User: The target is the molybdenum-pterin-binding protein MopA from Pseudomonadota: MSGRRRYATFMDASNPSSSSPGAGTPRVRLQIKQGAAIGPGKAALLEALERTGSISAAGRELGMSYRRAWLLIHSVNQAYRQPLVEASKGGAGGGGAQLTPLGREVLSLYRRMERKALRAIQPEIETLQQMLHE

The starting binder is a nanobody, numbered sequentially along its chain: QVQLQESGGGVVGPGGSLRLACAFSGRTFSINDIAWFRQTPGEERDFVAAISWSGGTTSYGDFVEGRFTITRDNAKNTVNLQMNFLKPEDTADYYCAAMVLTSRRGIIEYWGQGTQVTVSS

Predicted complex (target, then binder):
């Protein structure tokens, strides 16, 4: 269960882009606490949850397996002092889910950090791109 | 707490059909999803199908390929899995699970004891 601690890296091959070959997008993955990384996958799922109101529907929208969607929600809700996702009270018949105020805050912070990190390393990215084969 | 009991398993020939039922009781207000999984000896449980508590959202594992249908029966307080065109590779223990999104940390999974499905030649 407890994994090794990882620090933020410029290129994390553990989650390669699904885009076309040769067009990989650099990602920054920030490891804030043991077993508690938020990254592109978790952030996308939280955003999809805001659109759909359902964990399974959010996963389906992203092409994510049912089990993976629930495991990611479990992971983020274990990682923070309060849950990021809660059951929705207003859904007809029940079964809905929504972000908590903390969940919205974490998502917002992650997107801002991601943008700042990519901006800060843009000169290095451009230099490396000039070294690539065509 | 949520209690789950599967039923409807049995032996059927290839191409046959079975209908599994998952009866649930207890604190059902907290359930987000009811899901079916299957397991063969020595392997991890595979996702088969899920239905949201509201009944509006369903999901299926890739291997289902349209052969199974998950439905909710409010009158009987069950979730049913209709399995058609069964193949020998569908032979497994089938488990239902209730997925509960708690107000605390993470999710709680409630599992039934399983029901055996055997597809024999």
């Amino acid at each position: 269960m407890s994994g090794r601690r990882r620090y933020a890296t410029f290129m994390d091959a553990s989650n390669p882009s699904s885009s076309s070959p040769g067009a990989g997008t650099p990602r920054v993955r920030l490891q804030i606490k043991q077993g508690a990384a938020i990254g592109p996958g978790k952030a996308a799922l939280l955003e999809a949850l805001e659109r759909t109101g359902s964990i399974s529907a959010a996963g389906r929208e992203l092409g994510m397996s049912y089990r993976r969607a629930w495991l990611l929600i479990h992971s983020v809700n274990q990682a923070y002092r309060q849950p990021l996702v809660e059951a929705s009270k207003g859904g007809a018949g029940g079964g809905g889910a929504q972000l908590t105020p903390l969940g919205r805050e974490v998502l917002s912070l992650y997107r801002r950090m991601e943008r700042k990190a990519l901006r800060a390393i843009q000169p290095e990215i451009e230099t490396l791109q000039q070294m690539l084969h065509e | 707490q949520v209690q789950l009991q599967e039923s409807g398993g049995g032996v059927v020939g290839p191409g046959g059909s079975l209908r599994l039922a998952c009866a649930f009781s207890g604190r059902t207000f907290s359930i987000n999803d009811i899901a079916w999984f299957r397991q063969t000896p020595g392997e991890e449980r595979d996702f088969v199908a899920a239905i949201s508590w509201s009944g509006g959202t369903t999901s299926y594992g890739d291997f289902v390929e349209g052969r199974f249908t998950i439905t909710r029966d409010n009158a009987k307080n069950t979730v049913n899995l209709q399995m058609n065109f069964l193949k020998p590779e569908d032979t497994a223990d089938y488990y239902c699970a209730a997925m509960v999104l708690t107000s605390r940390r993470g999710i709680i999974e409630y599992w039934g004891q399983g029901t055996q499905v055997t597809v024999s030649s």

Where is the site?

Advisor: It spans target helices carrying I55, R60, Y66, W70 and H74, a strand at V85–A87, and loops around R81 and G95. All structures here are computed, and every effect comes from comparing predicted interfaces rather than from measurement.

User: With the starting nanobody as the baseline, what does D33H do?

Advisor: The mutant comes out far behind in the prediction. In CDR1, D33 hydrogen-bonds to target Y66 and rests against Y66 and W70. Histidine is bulkier and lacks the negative charge, which may spoil that pairing, though no reliable pose emerges to show it.

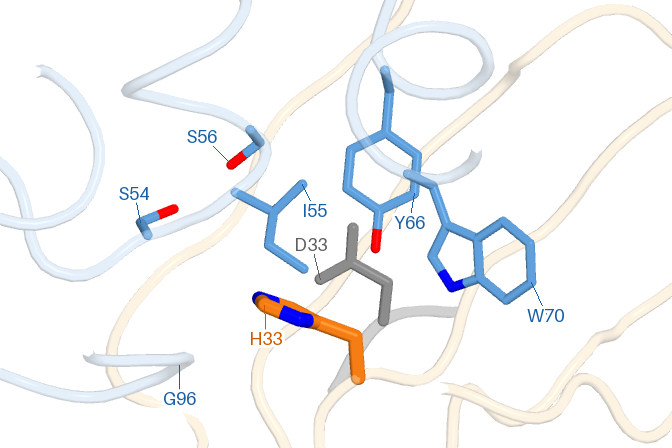
D33H near target Y66 and W70, with the old side chain gray, the new one orange and target residues blue. Each close-up shows one of several predicted models, with close polar atoms joined by dashes; the description keeps to bonds found in a majority of the models.

User: What about W53L+L101F+R104K?

Advisor: Predicted affinity falls, and the binder's placement is uncertain. Originally W53 lies against target G94, R104 grazes P83, and L101 nestles among I55 and V85–A87. Phenylalanine might crowd that space, but the edits cannot be separated.

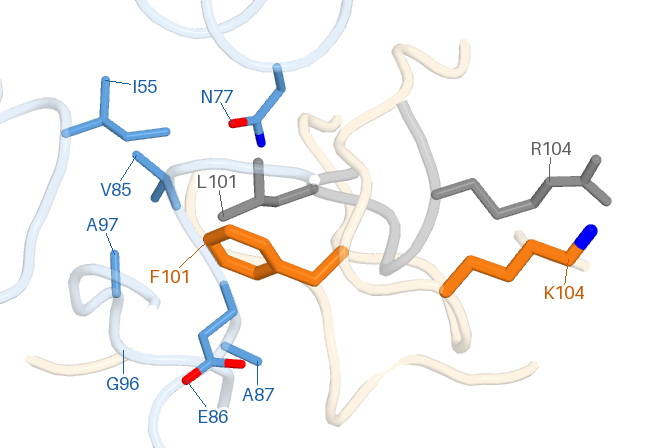
L101F and R104K, with target I55, N77 and V85–A87.

User: And D33N+G106L?

Advisor: Predicted affinity drops sharply, leaving no dependable pose. Asparagine keeps the size of D33 but removes its charge beside target Y66. Leucine adds bulk where G106 in CDR3 skims target H74, N77 and Q78. Either could be responsible.

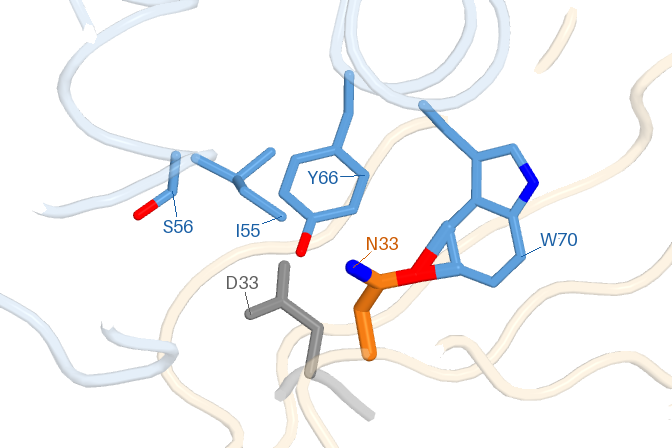
D33N beside target Y66 and W70.

User: How does I107W fare?

Advisor: It lands far behind in the prediction. I107 in CDR3 packs against target W70 and H74, and its backbone hydrogen-bonds to H74. The mutant has no trustworthy pose, but an indole ring is plausibly too large here.

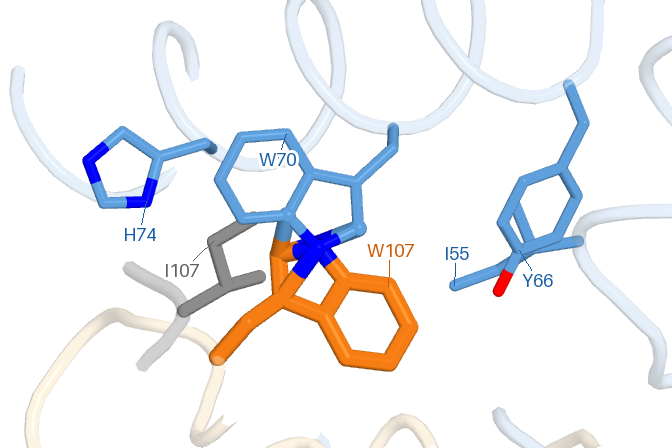
I107W with target Y66, W70 and H74.

User: What happens with T57S?

Advisor: Predicted affinity is essentially unchanged, so the baseline stays. T57 in CDR2 leans on target A57, while serine, a methyl group smaller, only brushes target S56 and R60. Binder L101 also loses contact with V85 and E86, at no evident cost.

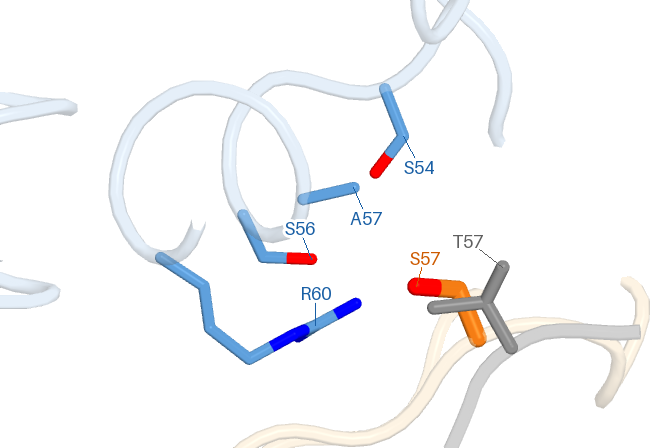
T57S near target S56, A57 and R60.

User: And I107V?

Advisor: This mutant comes out ahead in the prediction and becomes the baseline. Valine keeps both the packing on target W70 and H74 and the backbone hydrogen bond. The smaller branched side chain may fit more easily, although the unchanged contacts do not explain the gain.

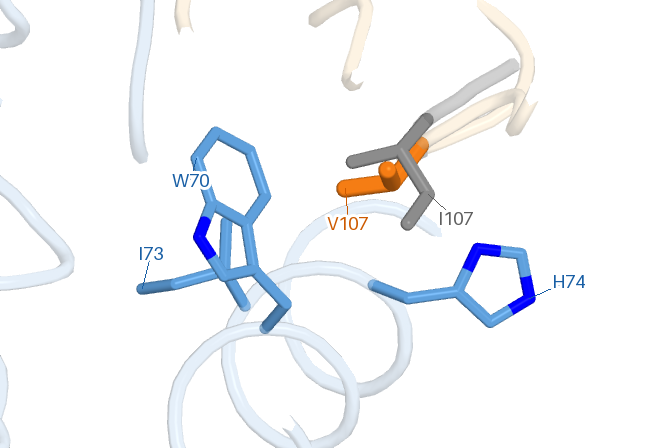
I107V with target W70, I73 and H74.

User: What does D33Q+T57Y do?

Advisor: Predicted affinity falls steeply, with no convincing pose. Glutamine puts a longer, neutral side chain where D33 bonds to target Y66. Tyrosine adds a large ring where T57 lightly touches target S54, S56, A57 and R60. The first edit is suspect given D33H, but is not isolated here.

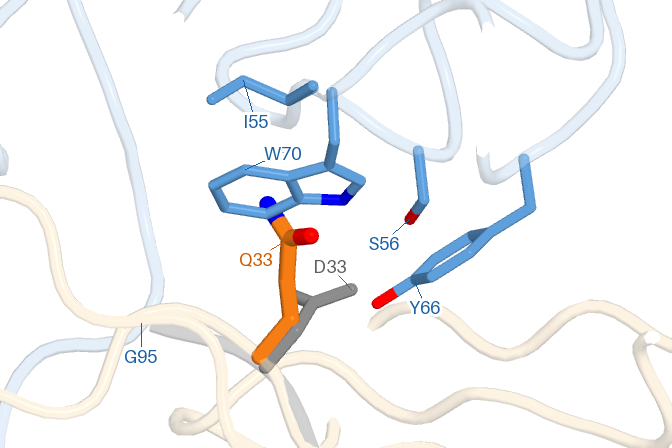
D33Q overlaid on the earlier design's pose, near target Y66 and W70.

User: How about S52Y?

Advisor: The prediction puts it far behind. S52 in CDR2 just reaches target G95, and there is probably no room for tyrosine so near the loop's backbone. Without a reliable pose, that remains an inference.

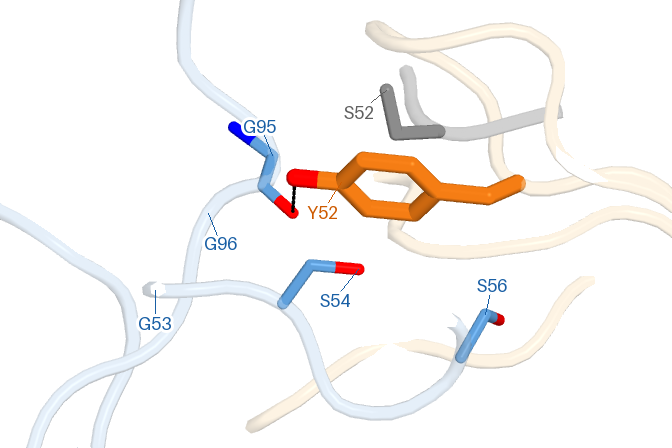
S52Y near target S54, S56, G95 and G96.

User: And S103G?

Advisor: Predicted affinity rises, and the edit joins the baseline. S103 in CDR3 only grazes target P83, whereas the glycine backbone hydrogen-bonds to N77. Binder R104 gains hydrogen bonds to the backbone of target Y80 and R81, and binder M99 now packs on Y66. Glycine's flexibility may let the loop settle closer.

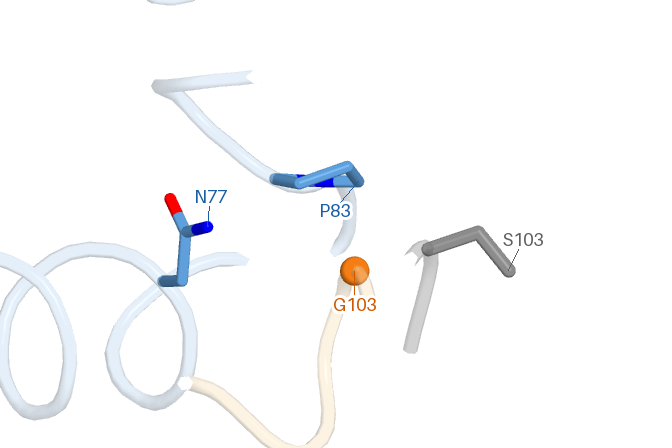
S103G with target N77 and P83.

User: What about R105L?

Advisor: It comes out behind in the prediction. The backbone of R105 in CDR3 hydrogen-bonds to target Q78, but leucine makes only glancing contact with H74 and Q78. Binder L101 also trades contact with W70 for V85, suggesting that the loop shifts.

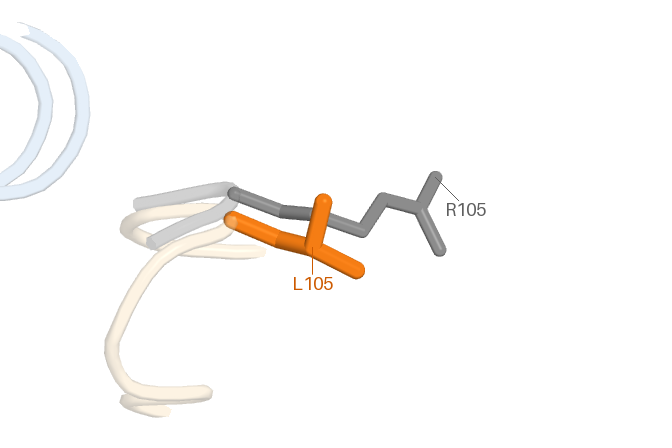
R105L, with no target residue close enough to be drawn.

User: What comes of S52Y+G56R+G103Y?

Advisor: There is a large fall in predicted affinity, and no credible pose. Binder G56 has no steady contact, S52 skims target G94, and G103 bonds to N77 through its backbone. All become bulky, and S52Y, already damaging alone, could be enough to explain the result.

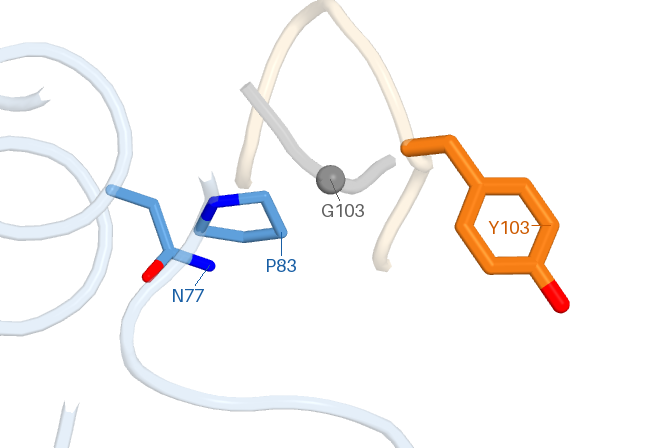
G103Y overlaid on the earlier design's pose, with target N77 and P83.

User: And F29D+W53L+M99F?

Advisor: The mutant moves ahead in the prediction, and all three edits are carried forward. Positions 29 and 53 make no steady target contact before or after. In CDR3, F99 packs on target Y66 and W70 as methionine does, and its ring may suit these aromatic neighbours. Binder S52 gains packing and a hydrogen bond with the G95 backbone, binder S59 bonds to R60, and binder G103 loses its bond to N77. No single edit can take the credit.

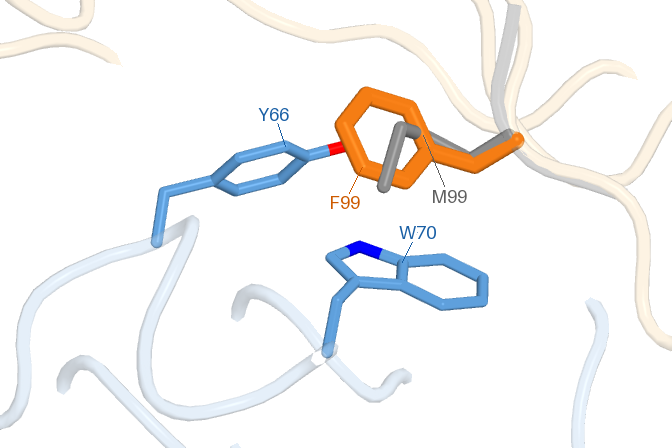
M99F beside target Y66 and W70.

User: How does T57V+T102R do?

Advisor: Predicted affinity rises, making this the baseline. T57 packs on target S54 and hydrogen-bonds to the G94 backbone, while the similarly shaped but nonpolar valine packs on target S54 and G95. Binder S52 loses its bond to G95, and position 102 has no steady contact either way. Better packing may outweigh the lost bonds, but T102R could contribute indirectly.

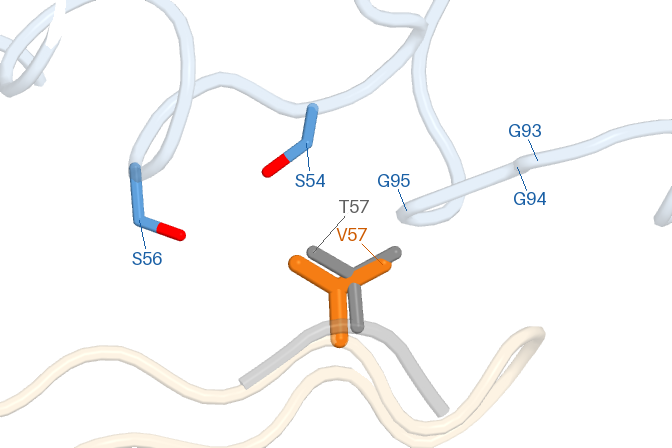
T57V with target S54, S56 and G93–G95.

User: What about L101P?

Advisor: This mutant trails far behind in the prediction and has no dependable pose. L101 reaches from CDR3 to target I55, W70 and V85–A87. Proline is shorter and restricts the backbone, so it probably both vacates that patch and distorts the loop.

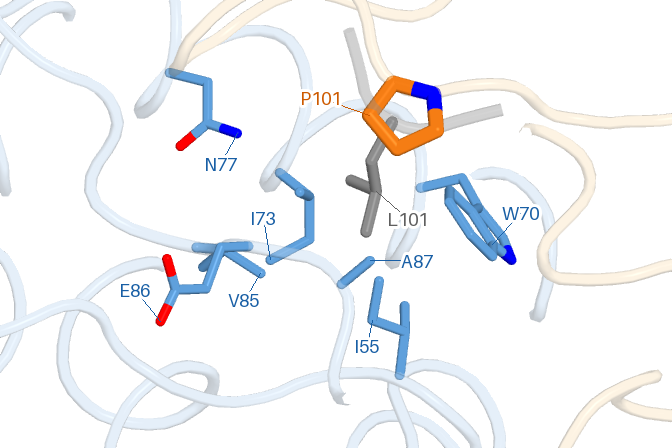
L101P overlaid on the earlier design's pose, with target I55, W70 and V85–A87.

User: And V57T+V107L?

Advisor: Predicted affinity falls. Threonine touches target A57 instead of S54 and G95, while leucine keeps W70 and H74 but loses I73. Binder G103 regains its bond to N77, but the binder's S59, L101 and R105 lose their links to target S56, I55 and Q78, respectively. The interface appears to shift, and either edit could cause that.

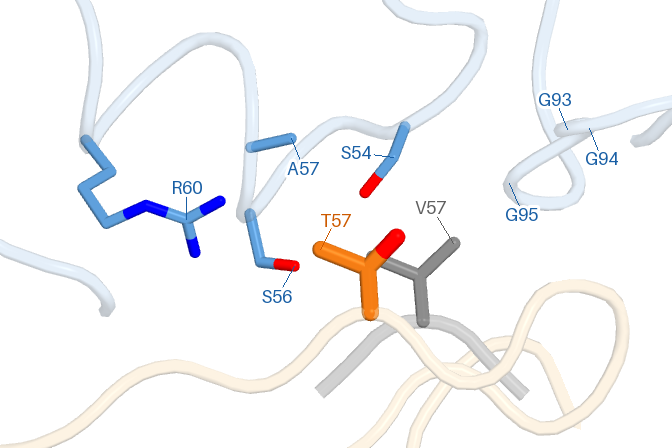
V57T near target S54, A57 and G93–G95.

User: What does S52N+F99D+G103N do?

Advisor: It comes out far behind in the prediction, with no reliable placement. The asparagines add bulk where S52 packs on target G95 and G103 brushes N77 and P83. Aspartate puts a charge where F99 meets Y66 and W70, which is likely costly, though its share is unknown.

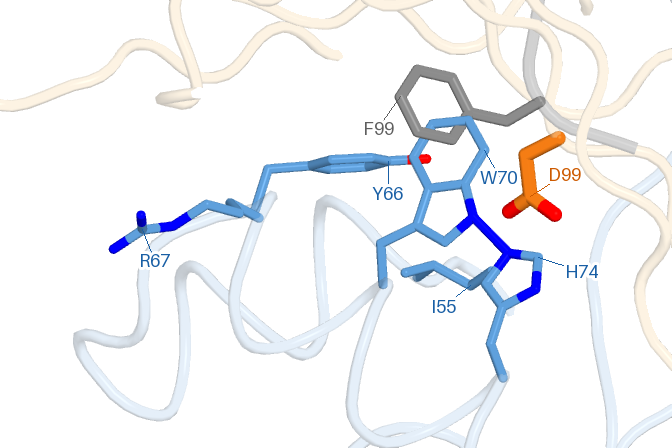
F99D with target Y66, R67 and W70.

User: Which design is best overall?

Advisor: It is the one carrying F29D+W53L+T57V+M99F+T102R+S103G+I107V, which is far ahead of the start in predicted affinity and has a confidently modelled interface: QVQLQESGGGVVGPGGSLRLACAFSGRTDSINDIAWFRQTPGEERDFVAAISLSGGVTSYGDFVEGRFTITRDNAKNTVNLQMNFLKPEDTADYYCAAFVLRGRRGVIEYWGQGTQVTVSS

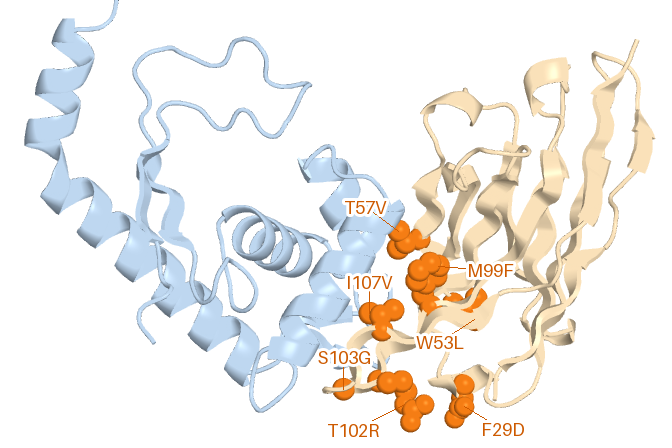
The whole final complex, with the target pale blue, the binder pale orange and side chains that differ from the start as orange spheres.

User: What does this target want from a binder?

Advisor: The predictions favor close cover of target Y66 and W70. The binder supplies D33 to hydrogen-bond with Y66, framework A35, F37 and F47 to pack on it, and a hydrophobic residue such as F99 to touch both rings. Leucine at 101 spans target I55, W70 and V85–A87, and a compact valine at 107 suits W70, I73 and H74.

Around this core, the predictions favor a small S52 beside the target's glycine-rich loop and a flexible G103. Valine works at 57, though it is never tested alone. Polar contacts complete the modelled interface: binder R104 and R105 bond to the target's Q78–R81 stretch, binder S59 bonds to S56 and R60, and binder E109 forms a salt bridge with R67.

The edits to avoid, by these predictions, are tyrosine at 52, tryptophan at 107, proline at 101 and leucine at 105. Replacing D33 or putting a charge at 99 also looks risky, although that evidence comes mostly from combined edits.